# Mutating a nanobody against a Xanthomonadaceae DUF4145 domain-containing protein

Target sequence: MTFVAASRSSPHLVTGIFACNGCRDITCVRIYEGNNDSAPLFKDNGTLEEVVGYYNLAVVNSYPEREQHTAPHFTSKTVERTYLQGIDNARRKQNDAAAAMFRKALDVATCELDENLQKLSLASRINALFDAGRLTEDLKDWAHAIRLDGNKGAHGATELTDEEIAQLESFTELFLIYTFTLPAQVALKKMASEGAK

Starting nanobody: ELQLVESGGGLVQAGGSLTVSCAASGFTLRGQFMHWSRQAPGKERELVATILYVDNIHYADTVKGRFTISRDNAKNTLYLQMNSLKPEDTAMYYCARTGVYSSWETYWGQGTQVTVSG

Predicted structure:
Amino acid sequence: MTFVAASRSSPHLVTGIFACNGCRDITCVRIYEGNNDSAPLFKDNGTLEEVVGYYNLAVVNSYPEREQHTAPHFTSKTVERTYLQGIDNARRKQNDAAAAMFRKALDVATCELDENLQKLSLASRINALFDAGRLTEDLKDWAHAIRLDGNKGAHGATELTDEEIAQLESFTELFLIYTFTLPAQVALKKMASEGAK
Amino acid sequence: ELQLVESGGGLVQAGGSLTVSCAASGFTLRGQFMHWSRQAPGKERELVATILYVDNIHYADTVKGRFTISRDNAKNTLYLQMNSLKPEDTAMYYCARTGVYSSWETYWGQGTQVTVSG
Repeated sequence: MTFVAASRSSPHLVTGIFACNGCRDITCVRIYEGNNDSAPLFKDNGTLEEVVGYYNLAVVNSYPEREQHTAPHFTSKTVERTYLQGIDNARRKQNDAAAAMFRKALDVATCELDENLQKLSLASRINALFDAGRLTEDLKDWAHAIRLDGNKGAHGATELTDEEIAQLESFTELFLIYTFTLPAQVALKKMASEGAK
Repeated sequence: ELQLVESGGGLVQAGGSLTVSCAASGFTLRGQFMHWSRQAPGKERELVATILYVDNIHYADTVKGRFTISRDNAKNTLYLQMNSLKPEDTAMYYCARTGVYSSWETYWGQGTQVTVSG
């Protein structure tokens, strides 16, 4: 990103405008300079990283905010890693690998939700979780879609489209939110609001 | 009959260590969301630690790095190892179980007192 302009908003804060060299999009960053009497100037054609590093500055905000993909909260490290591998493959347009990783994430997650189900097939675990009231009917159907499309990707006979992978990504994310994130958040909120009796 | 019985509380000097236990009966600890909460005099109850599925553990910021929640499924017992104790950790410590989805009832123990002297 190439420096375009800057404005000093306070003695310690500078707003810099930077342009992406590839796409020409503009990024606005707010930078803390600290108490530096050699007040750094955004000089000619330096990159954001070069200017921040050279003058030992701290980025406070950026606009628009950088997109970051994180796993749903309260998942295990294994589920998180596997899900993020699916995301990484999808972003690289490796759609068959992405579908296989989303299926793997589901496989690990369903075993973790109820370890008594570990000896069952993935299909049977999904159905057992639904029968136990752990899944809605829609989430059961999404989990089966992830299972089936992940298997098709492994065989390579029919390629999954970018749109199909985006759908599998959404289904996987929502499945993990419903089964891990929301129950954990509800339990934590309930514990925070309940007094001893 | 569901029961949670805490034990192992007591008086300890600042900087010391203490382990409190919660024996569960009438249900199996495995697969349950289990918690430690504490209530200091004149304050609201505060969640200290939670053990969820597998290795998903949550700590309050005030105890992170000093306290460790664990469970022994063979003994059906939940533990809280407390290290580097501070006077601010003085409280009644409660074990709790929460259900998920179709059963959100919270079941509480009676508590065990931990007192940290400065």

The site was mostly helical. The target's stretch from Phe180 to Ala196 offered a largely nonpolar face, bordered by loop residues Phe74, Thr75 and Arg134 and by a helical patch at Glu112, Leu113 and Glu115. The starting nanobody covered it with all three CDR loops and part of its framework. Residues are numbered sequentially along each chain, without an antibody numbering scheme.

All structures and outcomes here were computed predictions, and none was tested in the laboratory. Each variant was built on, and compared with, the current lead, meaning the best design up to that point.

## CDR1 and its neighbours on the helical face

The paired mutations Phe33Trp/Tyr101Phe were far inferior to the starting design by the score. In CDR1, Phe33 had rested on the target's Pro183 and Ala187. In CDR3, Tyr101 had lain against target Arg134, Tyr178 and Pro183 and hydrogen-bonded to the Tyr178 backbone. The variant could not be placed reliably. Tryptophan's bulk or the loss of the tyrosine hydroxyl could have been responsible.

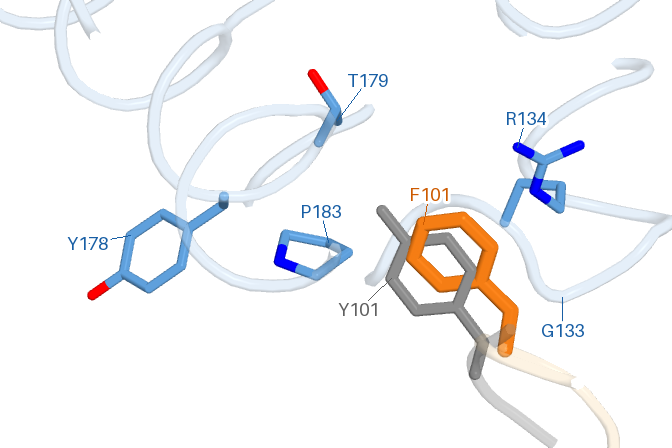
Tyr101Phe is shown with the old side chain in gray, the new one in orange and target residues, including Arg134, Tyr178 and Pro183, in blue. These views use one predicted model apiece and draw its polar contacts as dashes; the text goes by what most predictions agree on, which may be fewer bonds.

His35Val, in CDR1, was expected to hurt badly. The histidine had packed against target Met191, and with valine there was no dependable model of the complex. A short, branched side chain probably could not cover the methionine as the flat ring had, despite being more hydrophobic.

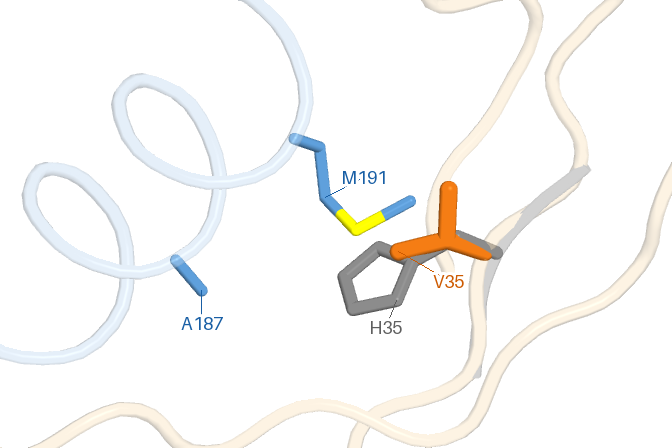
His35Val is laid onto the earlier design's pose, beside target Ala187 and Met191.

By the score, Leu52Gln/Tyr101Asn was also far inferior. Leu52 in CDR2 had touched the target's Phe74 and Ala184, while Tyr101 had reached target Arg134 and Pro183. Both mutations put polar amides where a hydrocarbon chain or ring had packed, which may explain why no convincing binding mode emerged. Their effects could not be separated.

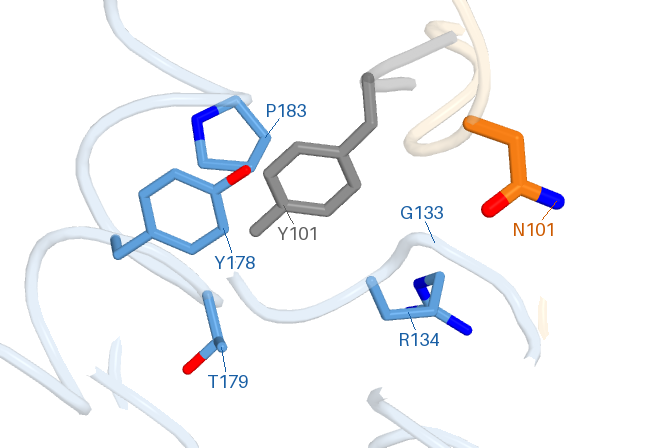
Tyr101Asn is shown near target Arg134, Tyr178 and Pro183.

Phe33Asn/Tyr53Phe was expected to hurt severely, so the starting design remained the current lead. It removed the ring over target Pro183 and Ala187. It also took the hydroxyl from CDR2's Tyr53, which had hydrogen-bonded to target Arg134 while lying against Leu113 and Phe180. The variant's placement was too uncertain to show new contacts, and either loss could have mattered.

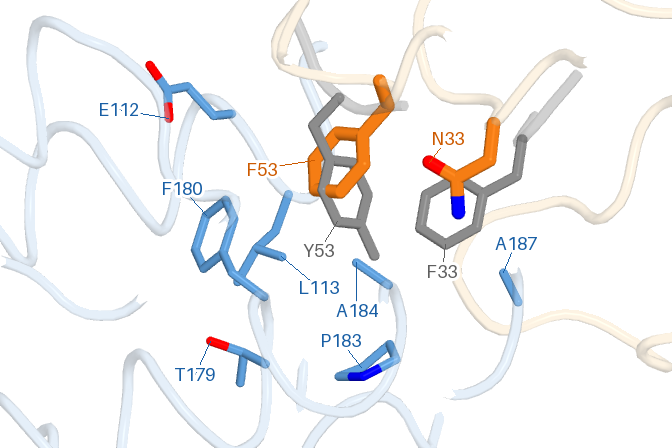
Phe33Asn/Tyr53Phe is shown with target Leu113, Phe180, Pro183 and Ala187.

## CDR2 beside the target's Phe74 loop

Asn56Val was superior by the score and became the current lead. The asparagine had touched target Phe74 and hydrogen-bonded to the backbone of Phe74 and Thr75. Valine gave up those bonds and packed against both residues, while the binder's Phe33 gained contact with target Ala184. A compact nonpolar group apparently suited this loop, perhaps because the hydrogen bonds had barely repaid the cost of stripping water from the amide.

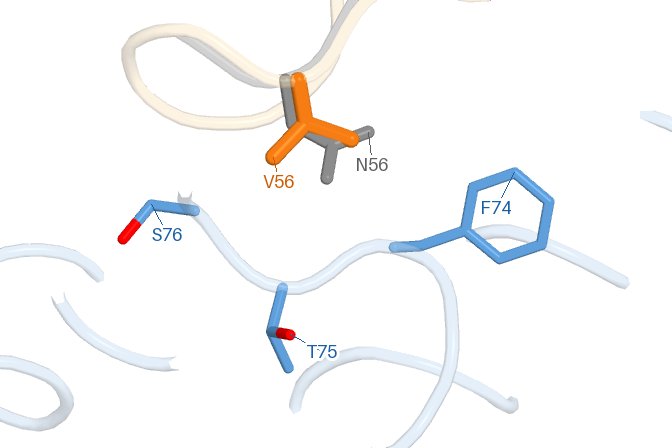
Asn56Val is shown against target Phe74, Thr75 and Ser76.

Val56Tyr was inferior to the new lead by the score and was dropped. Tyrosine kept the contact with target Phe74 but lost Thr75. Elsewhere, binder Tyr53 gained a hydrogen bond to the target's Phe180 backbone, and binder Thr106 met target Glu194. These gains did not compensate, possibly because the large ring fitted the loop less closely than valine.

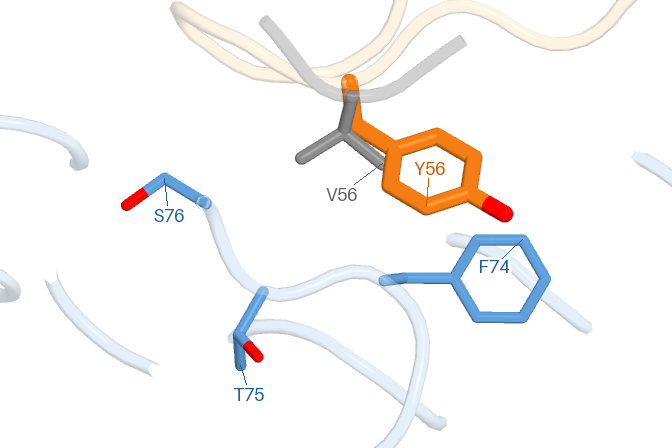
Val56Tyr is shown beside target Phe74, Thr75 and Ser76.

## CDR1 and CDR3 around the target's Ala187

The single mutation Phe33Val was expected to hurt greatly. In the current lead, the ring spanned target Pro183, Ala184 and Ala187, and without it the nanobody had no reliable position. Such small target side chains leave a shallow surface that a broad ring can cover and that valine probably could not reach.

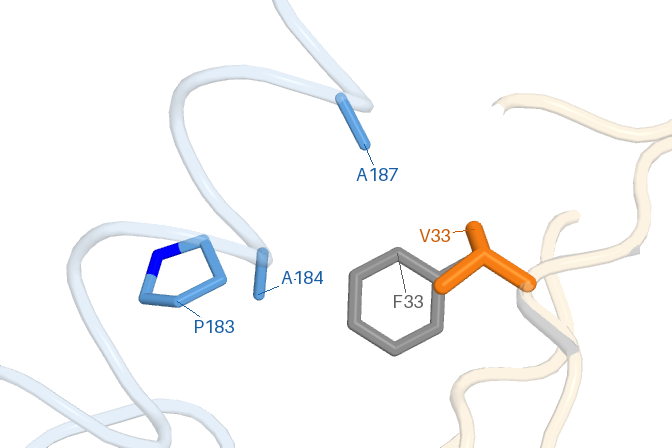
Phe33Val is laid onto the earlier design's pose, over target Pro183, Ala184 and Ala187.

Thr98Asn, in CDR3, came out about level by the score and was not kept. Threonine had touched target Met191, whereas asparagine touched Ala187. The binder's Tyr53 lost target Leu113 but bonded to the Phe180 backbone, and binder Thr106 picked up target Glu194. The exchanges seemed to cancel out.

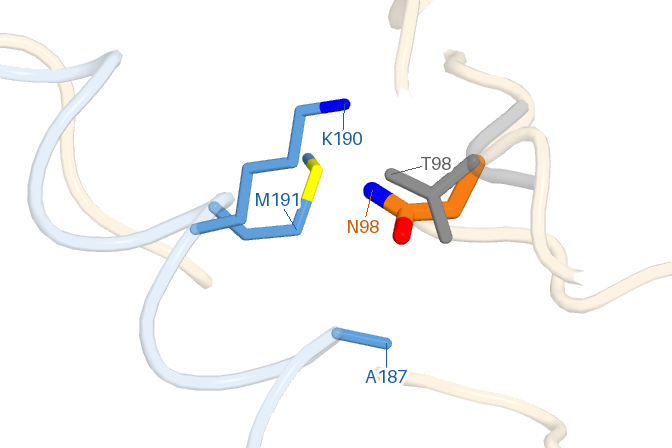
Thr98Asn is shown with target Ala187, Lys190 and Met191.

Phe33Ser was far inferior by the score. Serine offered little to replace the ring's packing on target Pro183, Ala184 and Ala187, and no trustworthy complex was predicted. Since small polar and small nonpolar replacements had both failed, size and shape likely mattered here.

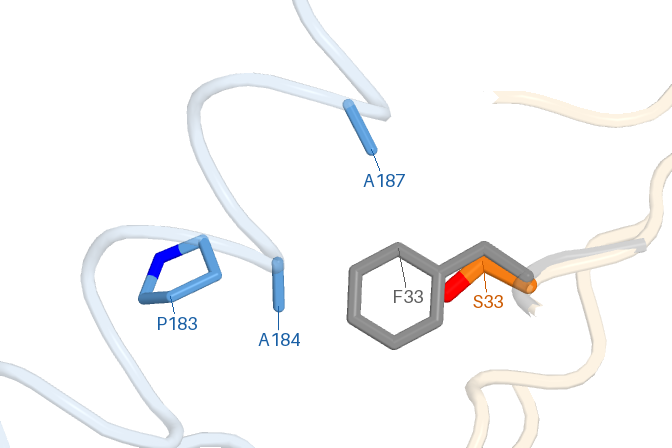
Phe33Ser is shown facing target Pro183, Ala184 and Ala187.

The combination Phe33Val/His35Ile was expected to hurt heavily, leaving the current lead unchanged. Branched aliphatic groups replaced the rings that had covered the target's Pro183 patch and Met191, and the binding mode became uncertain. Phe33Val had already caused a large loss alone, so this variant said little about isoleucine at position 35.

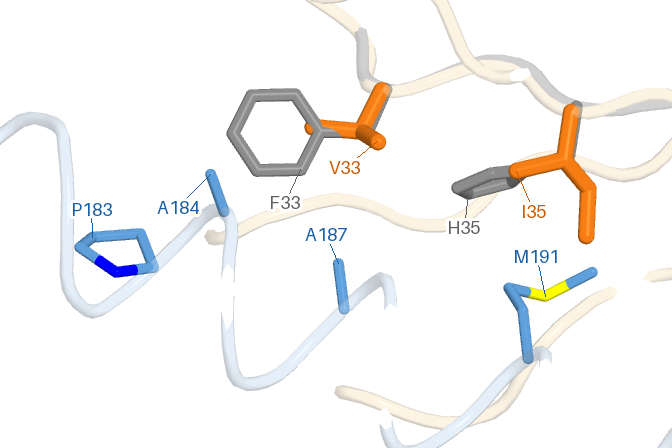
Phe33Val/His35Ile is laid onto the earlier design's pose, with target Pro183, Ala184, Ala187 and Met191.

## Around the target's Phe74 and Leu188

Val56Ile/His58Phe, both in CDR2, was inferior by the score and was set aside. Isoleucine kept valine's contacts with target Phe74 and Thr75 and added Ser76 and Phe180. However, Phe58 only grazed target Leu188, where histidine had packed. Binder Asp55 also lost target Ser76, while binder Ala96 gained target Met191. Wider contact at position 56 did not guarantee improvement, though neither mutation could be blamed alone.

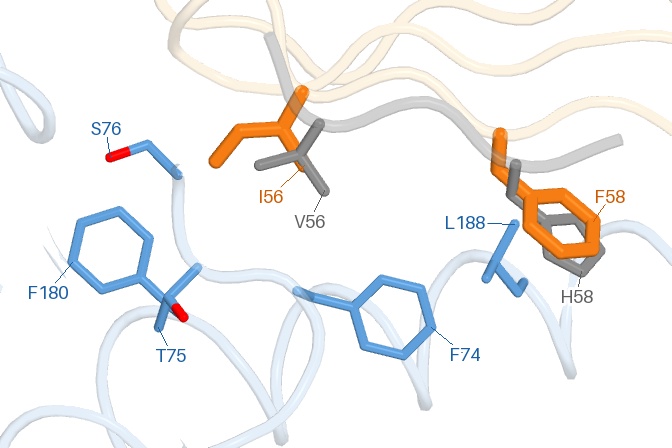
Val56Ile/His58Phe is shown among target Phe74, Thr75, Ser76, Phe180 and Leu188.

Leu52Phe/Trp104Tyr was expected to help, and both mutations joined Val56 in the current lead. Phe52 retained target Phe74 and Ala184 and extended to Leu188, although binder Phe33 lost Ala184. In CDR3, Trp104 had packed against target Pro183, Val186 and Ala187, whereas Tyr104 made a backbone hydrogen bond to target Lys190. The ring at 52 may have better filled the nonpolar space between loop and helix, but its contribution was not isolated.

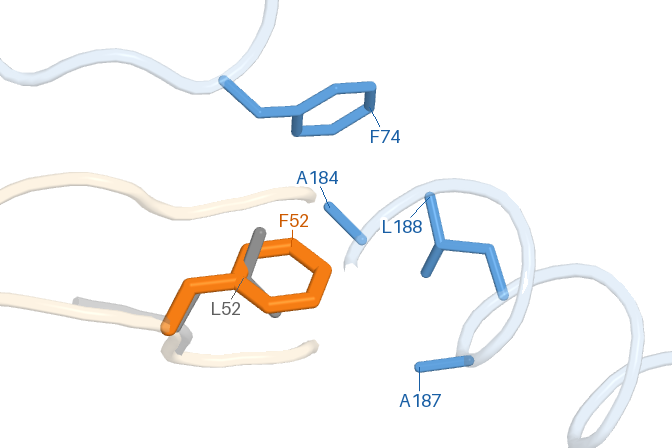
Leu52Phe is shown with target Phe74, Ala184, Ala187 and Leu188.

## CDR3 and the rim of the site

Thr106Ile, in CDR3, proved superior by the score and was carried forward. Threonine had only brushed the target's Lys190, Met191 and Glu194, and isoleucine packed against them all. The larger hydrocarbon plausibly suited both the methionine and the carbon stems of its charged neighbours. In the binder's framework, Arg45 gained packing and a backbone-to-backbone hydrogen bond with target Ala196, and Trp108 shifted from target Glu194 to Gly195.

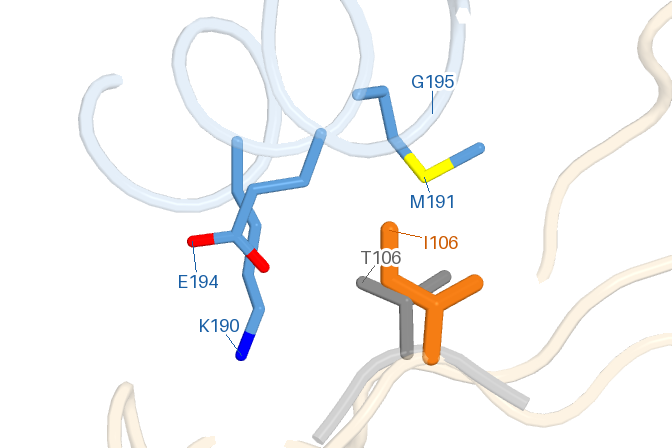
Thr106Ile is shown against target Lys190, Met191, Glu194 and Gly195.

Val100Pro, also in CDR3, was expected to make little difference and was not adopted. Valine had made glancing contact with target Arg134 and Pro183, while proline settled against Arg134. That gain may have been offset elsewhere: binder Thr98 lost target Met191, and binder Arg45 lost its bond and packing with target Ala196, which met binder Glu44 instead.

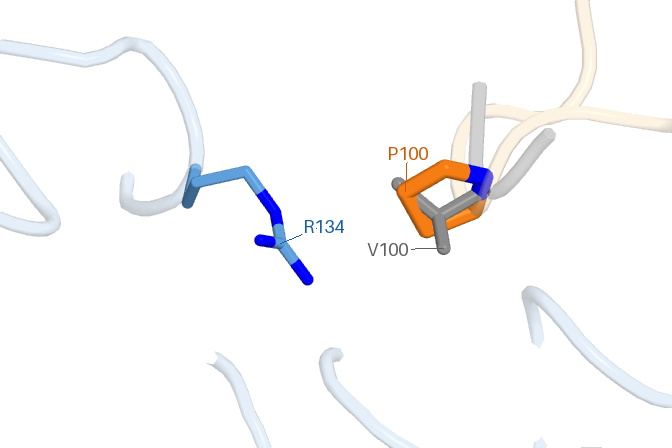
Val100Pro is shown next to target Arg134.

Val54Gly/Gly99Asp was superior by the score and became the current lead. In CDR2, Val54 had packed against target Glu112, whereas glycine scarcely reached Glu112 or Ser76. Position 99 in CDR3 had no consistent target contact before or after. Binder Phe33 regained target Ala184, binder Tyr104 gained target Pro183, and Glu44 replaced Arg45 against target Ala196. Binder Tyr53 lost its hydrogen bond to target Arg134. These contacts did not clearly explain the improvement or assign it to either mutation.

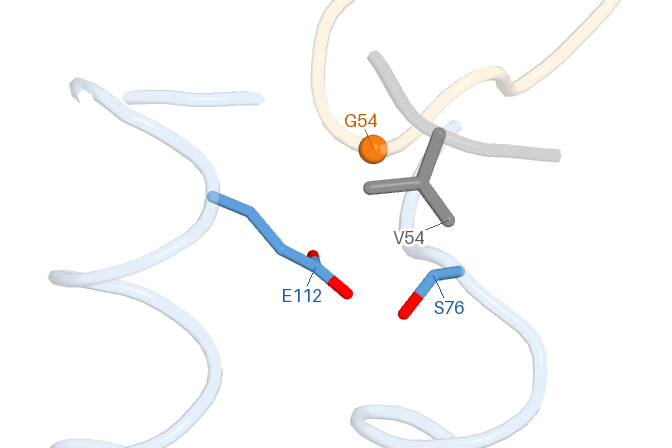
Val54Gly is shown near target Ser76 and Glu112.

## The whole interface

The best design carried Leu52Phe/Val54Gly/Asn56Val/Gly99Asp/Trp104Tyr/Thr106Ile. It was far superior to the start by the score, and its interface was predicted with confidence.

Final nanobody: ELQLVESGGGLVQAGGSLTVSCAASGFTLRGQFMHWSRQAPGKERELVATIFYGDVIHYADTVKGRFTISRDNAKNTLYLQMNSLKPEDTAMYYCARTDVYSSYEIYWGQGTQVTVSG

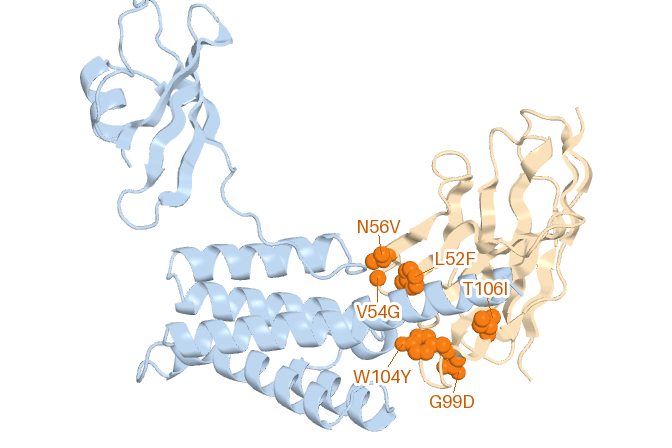
The final complex is shown with the target in pale blue, the binder in pale orange and the side chains that differ from the start as orange spheres.

The predictions favored a binder that covered the target's nonpolar helical face with rings. The clearest needs were Phe33 over target Pro183, Ala184 and Ala187, and His35 against target Met191. Around them, they favored nonpolar side chains of fitting size: valine at 56 on the target's Phe74 loop, and isoleucine at 106 across target Lys190, Met191 and Glu194.

The binder's Phe52 with Tyr104, and Gly54 with Asp99, were favored as pairs. Its Tyr53, His58 and Tyr101 seemed worth keeping, although each was changed only alongside another position. The changes to avoid were smaller side chains at 33, valine at 35, tyrosine at 56 and, less certainly, polar amides at 52 and 101.